Interviewer: How can an antibody cover exposed hydrophobic side chains while accommodating the charged groups among them? That is the problem at this site on a bacterial PTS EIIA type-2 domain-containing protein.

The target is: MSFLARLRPELVHVAPPWRTFGATVTGLVDSLVSAGTLDAEVRDDAVRAVMTREDESSTALLDIGVGVPHARLAGLRQAVVALAVSRAGLYEPVPTVPVATVALVLSPPSATADHLRILTDIATLLRSPELRAALLAAPDADAALAALGTHARAIPSR

The starting Fv is: VH: EVQLVESGGGLVQPGGSLRLSCAASGFLLLLFSIHWVRQAPGKGLEWVASIYLFNRKTSYADSVKGRFTISADTSKNTAYLQMNSLRAEDTAVYYCARLSVTFRGRDARFRLNYWGQGTLVTVSS VL: DIQMTQSPSSLSASVGDRVTITCRASQSIGDYLAWYQQKPGSAPSLLIYSAKKLHSGVPSRFSGSRSGTDFTLTISSLQPEDFATYYCQQLNSSFRLTFGQGTKVEIK

Structure prediction before any mutation:
């Protein structure tokens, strides 16, 4: 899966201290910079692009507590992803309705096929209530990645 | 830019079937609610069906329930309306539209701000 | 389901006239109402959402208001491009939609 192949332990955040959409996006973008997958020069543009895209129409899936903030970013060479999970919730688009799992996607403007493939993989994985529960129960990034890998191998080729 | 393009309309006899397509570009169908809305000649707008693709939740108007099935193929970024057991009263232009949502505190703001051009379905002997 | 009763069914007006179209919901829908314009041969286009919010690019002569379950679309000074059919539309929490039957605005 294109989503899972782009994740590393340093791009997966279990129970981070983030409690707003802005803090969550900023934290995930900063982890991409720290991991060397995003240039520090475009960090502010990345946060702004995601905030602007969310203002067009929310990516929060309230029924399942998942957010998929995403944007096209000029100057990016390849699509990059990061993940956060927190039982405490990462943000509340509506009061008392938390988003507890967030997958961030940044893609070059020309990489439409990759962008779609990554987002489709996220939907395929995070549609599973079993996987979402396993992610929220994971004690660390390695356990979260293991849960993703195990669940991905269990999905039939369909 | 965001575009929706319907296709698959045509002439069909009562009792027949057609499949309509709604091809999306400029956004990912997966993350939105897609709605089919029809308009009989000289008549008003009638909602037909919706799909929220991420969780595959579907809804249907009572007039089409059991006869129509909404679906989508994420790899093609395309939604479908399978229409079976067609009747003369199903004759209409069929539009697909995207529902957009924003949140402002406790205020959820919903709107159908993107529409396709429509495709004509004629059910006639 | 929630019924939307739209009135009038049609009206004739001259350029410069103030036009008022009403829509009544059969039960409370809060502000979850939108207004659409449709010209012959074209898809509907969004004018107003959340009862009163003007969609981007829509002229300021269009406005919406709510009193309980009664909703009003007003065109303060009718222009030649405003001769069209207008629809109200509600969305409930189950993502089922209902349209009013429409109001055709014709040149006098």
């Amino acid at each position: 899966m294109s989503f899972l192949a782009r994740l590393r332990p340093e791009l997966v955040h279990v129970a981070p201290p983030w409690r707003t959409f802005g803090a969550t996006v900023t934290g995930l973008v900063d982890s991409l910079v720290s991991a060397g997958t995003l240039d520090a020069e475009v960090r502010d543009d990345a946060v702004r692009a995601v905030m602007t895209r969310e203002d067009e129409s929310s990516t929060a899936l309230l029924d399942i507590g998942v957010g998929v903030p995403h944007a096209r970013l000029a100057g990016l060479r390849q699509a990059v992803v990061a993940l956060a999970v927190s039982r405490a919730g990462l943000y509340e688009p509506v009061p008392t309705v938390p988003v507890a799992t967030v997958a961030l996607v940044l893609s070059p403007p020309s990489a439409t096929a990759d962008h779609l493939r990554i987002l489709t993989d996220i939907a395929t994985l995070l549609r599973s209530p079993e996987l979402r529960a396993a992610l929220l129960a994971a004690p660390d990034a390695d356990a979260a990645l293991a849960a993703l890998g195990t669940h991905a191998r269990a999905i039939p080729s369909r | 830019e965001v575009q929706l393009v319907e296709s698959g309309g045509g002439l069909v006899q009562p009792g027949g079937s057609l499949r309509l397509s709604c091809a999306a570009s400029g956004f990912l169908l997966l993350l939105f609610s897609i709605h089919w809305v029809r308009q009989a000649p000289g008549k008003g707008l009638e909602w037909v069906a919706s799909i929220y693709l991420f969780n595959r939740k579907t809804s249907y108007a009572d007039s089409v329930k059991g006869r129509f099935t909404i679906s989508a193929d994420t790899s093609k970024n395309t939604a479908y309306l399978q229409m079976n057991s067609l009747r003369a009263e199903d004759t209409a232009v069929y539009y697909c539209a995207r529902l957009s949502v924003t949140f402002r505190g406790r205020d959820a703001r919903f709107r159908l701000n993107y529409w396709g051009q429509g495709t004509l379905v004629t059910v006639s002997s | 389901d929630i019924q939307m009763t739209q009135s009038p069914s049609s009206l004739s007006a001259s350029v410069g006239d103030r036009v008022t179209i009403t829509c009544r919901a059969s039960q409370s829908i809060g502000d979850y109402l939108a207004w659409y314009q449709q010209k012959p041969g074209s898809a509907p286009s969004l004018l107003i959402y959340s009862a009163k919010k003007l969609h981007s690019g829509v002229p300021s002569r269009f406005s919406g208001s709510r009193s309980g379950t009664d909703f009003t679309l007003t065109i303060s000074s009718l222009q030649p491009e405003d001769f069209a059919t207008y629809y109200c539309q509600q969305l409930n929490s189950s993502f089922r939609l209902t349209f009013g039957q429409g109001t055709k605005v014709e040149i006098k």

Designer: Every structure and effect here is computed rather than measured, resting on a model's assessment of the interface. HC and LC mark the binder's heavy and light chains, each numbered sequentially; unprefixed residues are the target's. Each mutant is built on and compared with the reference, the best design so far.

Interviewer: Do HC Leu28Met, Leu31Asn and Arg106Thr strengthen binding?

Designer: No, predicted binding gets far weaker. In the reference, HC Leu28 in CDR-H1 lies against helical His115, Leu116 and Leu119, HC Leu31 grazes His70, and HC Arg106 in CDR-H3 meets Pro95. The mutant cannot be placed reliably, so contacts cannot assign blame.

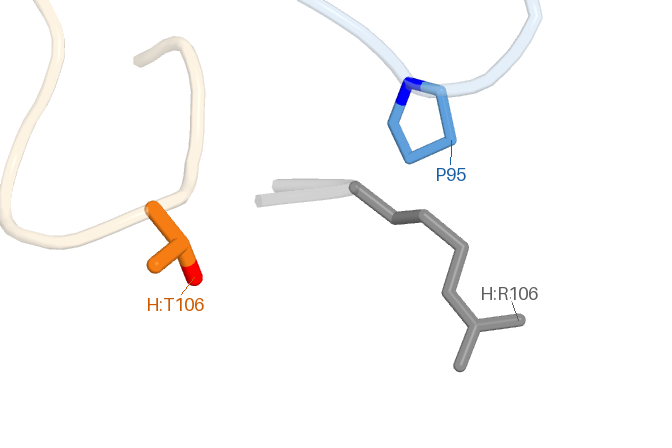
HC Arg106Thr near Pro95, overlaid on the reference pose, with the old side chain gray, the new orange and the target blue. Only one of the repeated predictions is pictured each time, with dashes for its possible hydrogen bonds; the text counts only contacts that most of the models share.

Interviewer: Does HC Phe54Val improve binding, or is it a liability?

Designer: It's a predicted liability. This CDR-H2 ring touches Leu61, Ile64, Val66 and Ala123. Valine keeps only Leu61 and Ile64 and loses a backbone hydrogen bond to Arg127, suggesting it is too short for this hydrophobic patch.

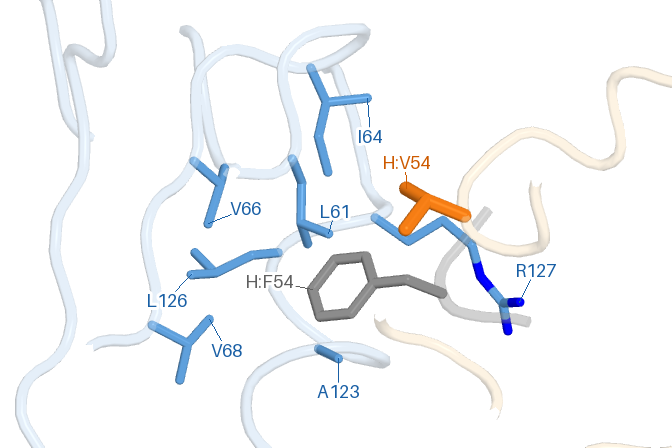
HC Phe54Val among Leu61, Ile64, Val66 and Ala123.

Interviewer: Are HC Asn55Lys, Lys57Arg and Val101Thr deleterious?

Designer: Yes, severely so in the prediction. HC Asn55 and HC Lys57 originally skim Asp63, while HC Val101 makes backbone hydrogen bonds to Ser57 and Ser58. No dependable pose emerges to explain the loss.

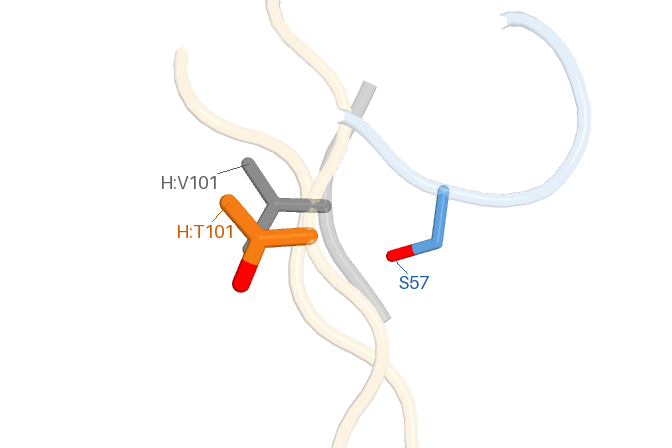
HC Val101Thr beside Ser57.

Interviewer: Would HC Leu28Phe, Ser100Asn and Phe103Lys compromise the hold?

Designer: Yes, the modelled hold is far weaker, and the pose uncertain. HC Phe103 in CDR-H3 normally rests against Ser58, Leu62, Pro93 and Val94. Lysine may suit that largely nonpolar surface poorly, though this mutant alone cannot establish that.

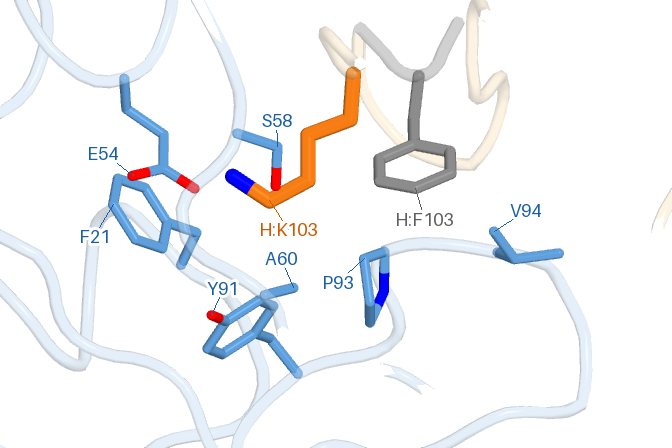
HC Phe103Lys with Ser58, Pro93 and Val94.

Interviewer: Do just HC Leu28Phe and Ser100Asn strengthen binding?

Designer: Yes, predicted binding strengthens, and this becomes the reference. HC Phe28 adds Thr112 to its helix contacts. HC Asn100 settles against Ser57, which serine only brushes, and hydrogen-bonds to the Glu56 backbone. Either could be responsible, but the comparison ties the previous loss to HC Phe103Lys.

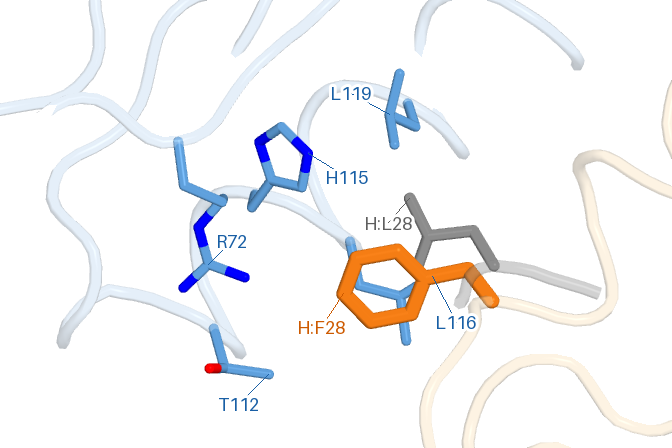
HC Leu28Phe with Thr112, His115, Leu116 and Leu119.

Interviewer: Are HC Phe28Ser, Leu31Met and Asn100Asp an improvement or a liability?

Designer: A liability, the model predicts. HC Ser28 trades broad helix packing for a hydrogen bond to Thr120, HC Met31 shifts from His70 and Leu119 to Val68, and HC Asp100 loses the bond to Glu56. Any of these might contribute.

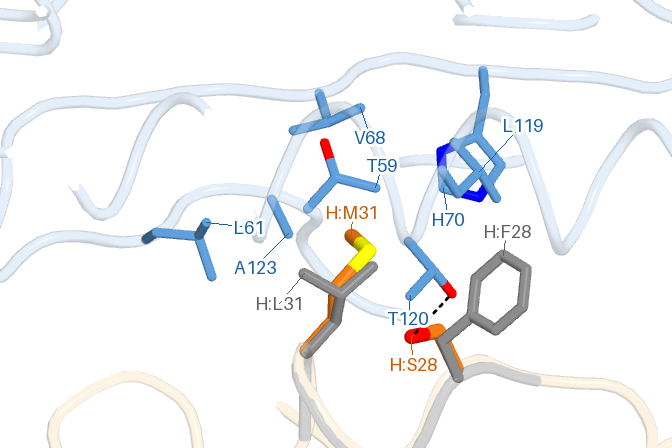
HC Phe28Ser and Leu31Met near Val68, His70 and Thr120, with the old binder overlaid on the new pose.

Interviewer: Is HC Asn100His deleterious?

Designer: Yes, computed binding falls. Histidine keeps both the Glu56 backbone bond and the Ser57 contact, so the contacts do not explain it.

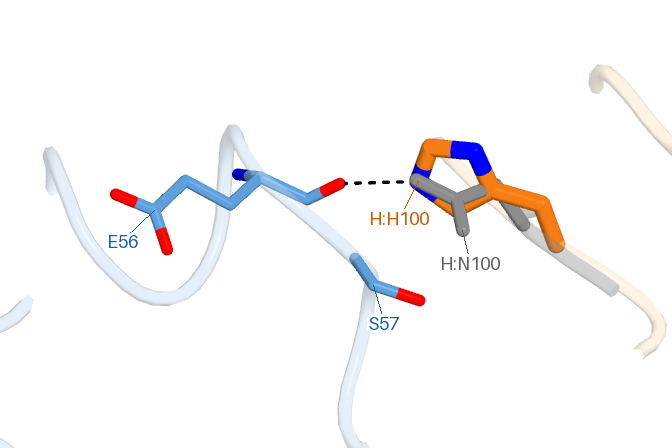
HC Asn100His beside Glu56 and Ser57.

Interviewer: Would HC Phe54Trp compromise the hold?

Designer: Yes, the expected hold is much weaker. Tryptophan retains most contacts, exchanging Val66 for Ile64, while HC Leu30 leaves Thr120. The larger ring may fit awkwardly, but such modest changes hardly explain so large a loss.

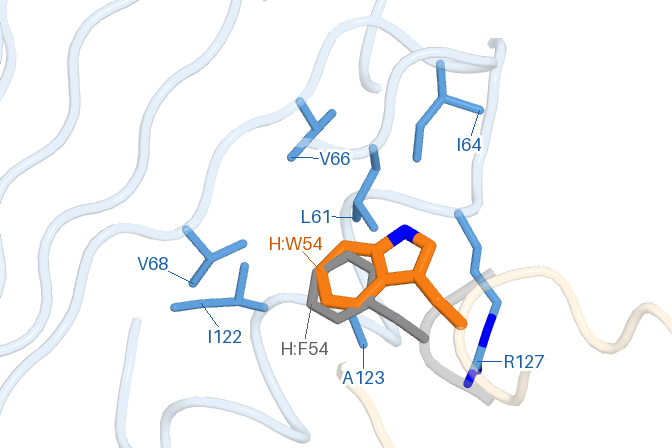
HC Phe54Trp among Leu61, Ile64, Val68 and Ile122.

Interviewer: Do HC Phe32Tyr and Phe103Gln strengthen binding?

Designer: No, predicted binding gets far weaker. HC Tyr32 keeps Ser57 and gains hydrogen bonds to Arg53 and Glu56, but HC Gln103 retains only Pro93. Lost aromatic packing is a plausible cause, consistent with the lysine result, though it is not isolated here.

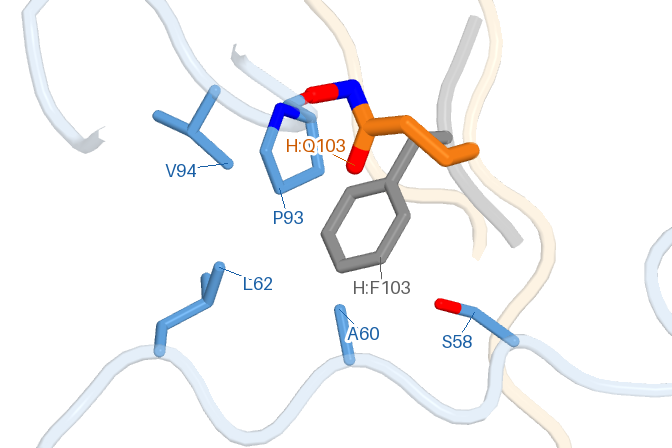
HC Phe103Gln with Ser58, Leu62, Pro93 and Val94.

Interviewer: Do HC Arg56Gly, Val101Ile and Arg106Gly help or hurt?

Designer: Neither; the prediction is about neutral. HC Gly56 gives up contact with Arg127, HC Gly106 only skims Pro95, and HC Ile101 keeps the backbone bond to Ser58 but not Ser57. Relieving repulsion between HC Arg56 and Arg127 may offset these losses. The reference stays.

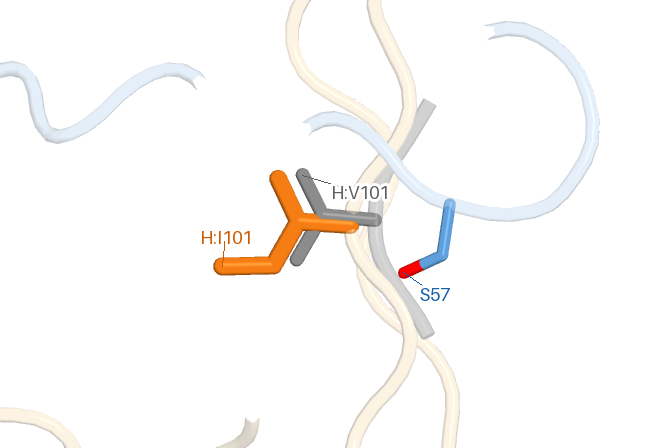
HC Val101Ile beside Ser57.

Interviewer: Are HC Phe28Leu and Gly105Asp deleterious?

Designer: No, they are roughly neutral in the model, and neither is kept. HC Leu28 only brushes the helix, and HC Asp105 loses glycine's faint contact with Pro93. The ring of HC Phe28 may therefore be dispensable.

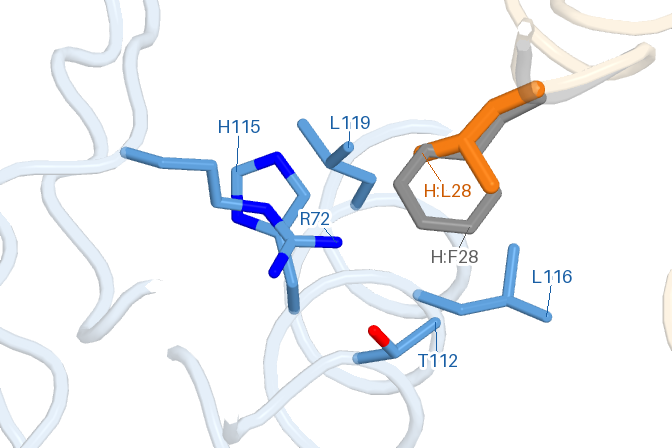
HC Phe28Leu with Thr112, His115, Leu116 and Leu119.

Interviewer: Would HC Phe54Leu, Arg98Ile and Arg106Val compromise the hold?

Designer: Yes, the predicted hold weakens greatly. They remove the ring beside Leu61, the HC Arg98 salt bridge to Glu56 and the arginine against Pro95. Without a trustworthy pose, the new contacts are unknown.

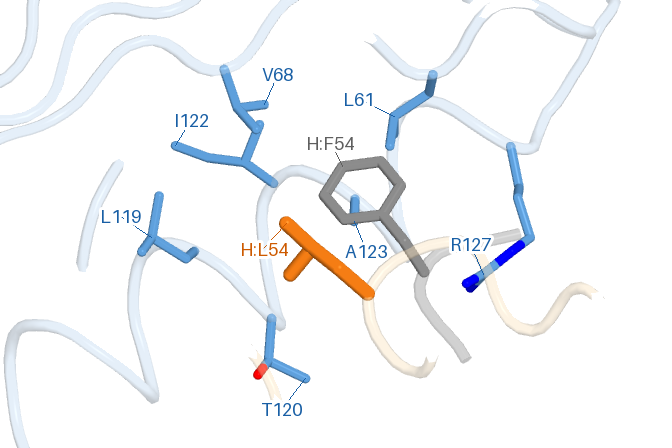
HC Phe54Leu with Leu61, Val68, Ile122 and Ala123.

Interviewer: Does HC Asn55Ile strengthen binding?

Designer: Yes, it strengthens predicted binding and joins the reference. Asparagine barely reaches the target loop, whereas isoleucine nestles against Asp63 and Ile64, plausibly extending the hydrophobic contact of CDR-H2. Elsewhere, HC Arg106 gains a salt bridge to Glu92, although HC Leu31 loses its packing.

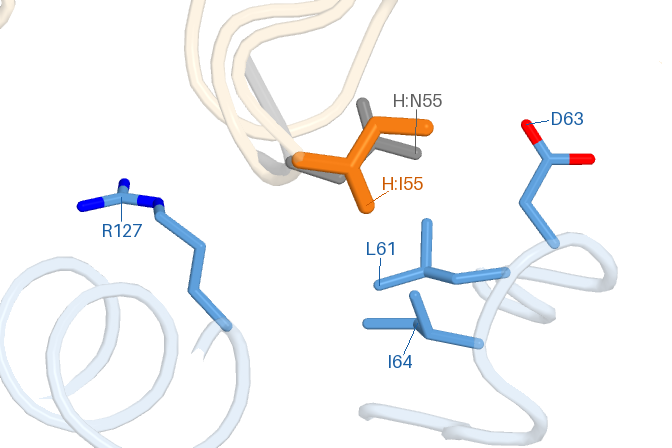
HC Asn55Ile with Leu61, Asp63 and Ile64.

Interviewer: Does HC Phe54Met improve binding, or is it a liability?

Designer: It's a computed liability. Methionine keeps Leu61, Val68, Ala123 and the backbone bond to Arg127, but loses Ile64 and Ile122. A flexible chain probably covers this patch less fully than the phenyl ring.

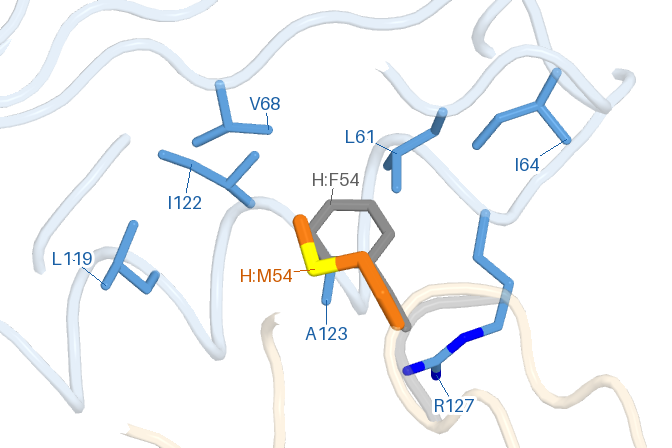
HC Phe54Met among Leu61, Ile64, Val68 and Ile122.

Interviewer: Is HC Phe54Met deleterious together with HC Arg56Gly and LC Ser94Arg?

Designer: No, the combination is predicted to be advantageous, and all three carry forward. LC Arg94 in CDR-L3 forms a salt bridge with Asp63, where serine has no lasting contact, while HC Lys57 loses its own bridge there. HC Gly56 removes a positive charge beside Arg127, and HC Met54 still meets Leu61, Val68 and Ala123. Since methionine alone is unfavorable, the gain presumably depends on one or both companions.

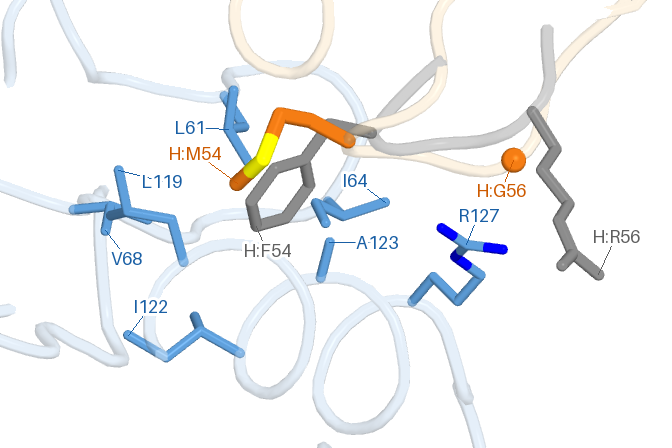
HC Phe54Met and Arg56Gly with Leu61, Val68, Ala123 and Arg127.

Interviewer: Would HC Leu31Glu compromise the hold?

Designer: Yes, the modelled hold weakens. Glutamate keeps leucine's contacts with His70 and Leu119, adding a salt bridge to Arg53 and a hydrogen bond to His70. Stripping water from its carboxylate may cost more than these bonds repay.

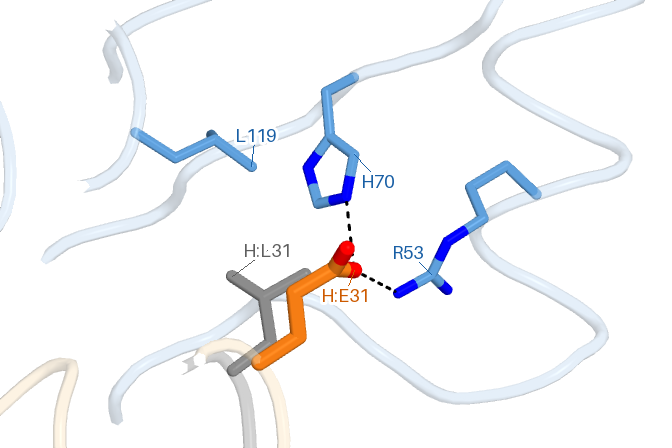
HC Leu31Glu with Arg53, His70 and Leu119.

Interviewer: Which design comes out best overall?

Designer: The one carrying HC Leu28Phe, Phe54Met, Asn55Ile, Arg56Gly and Ser100Asn with LC Ser94Arg. Its predicted binding is far better than the starting design's, and its interface is modelled with confidence.

Its sequence is: VH: EVQLVESGGGLVQPGGSLRLSCAASGFFLLLFSIHWVRQAPGKGLEWVASIYLMIGKTSYADSVKGRFTISADTSKNTAYLQMNSLRAEDTAVYYCARLNVTFRGRDARFRLNYWGQGTLVTVSS VL: DIQMTQSPSSLSASVGDRVTITCRASQSIGDYLAWYQQKPGSAPSLLIYSAKKLHSGVPSRFSGSRSGTDFTLTISSLQPEDFATYYCQQLNSRFRLTFGQGTKVEIK

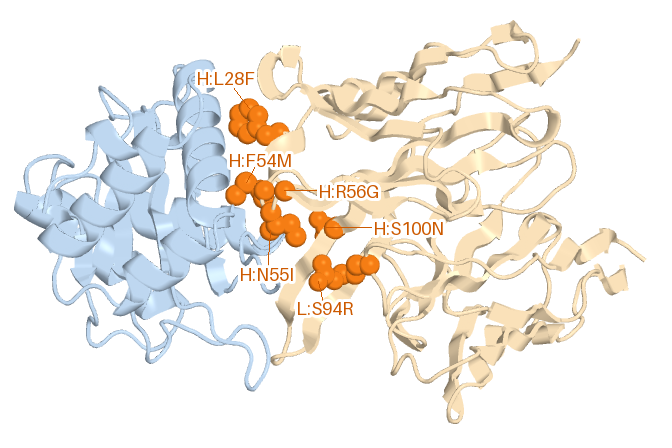
The final complex, with the target pale blue, the binder pale orange and side chains differing from the start as orange spheres.

Interviewer: What does this target want from a binder?

Designer: The predictions favor hydrophobic coverage: HC Phe28, Leu30 and Leu31 along the helix bearing Leu116 and Leu119, HC Ile55 against Ile64, and HC Phe103 against Leu62, Pro93 and Val94. At HC position 54, phenylalanine beats valine, tryptophan and methionine in single replacements, although methionine serves in the best combination.

Around that core, they favor asparagine over histidine at HC position 100, and the better designs keep the backbone pairing of HC Val101 with Ser58. They also favor LC Arg94 facing Asp63 together with removal of the positive charge beside Arg127. They argue against glutamate at HC position 31 and against swapping HC Phe103 for a charged or, probably, any polar side chain.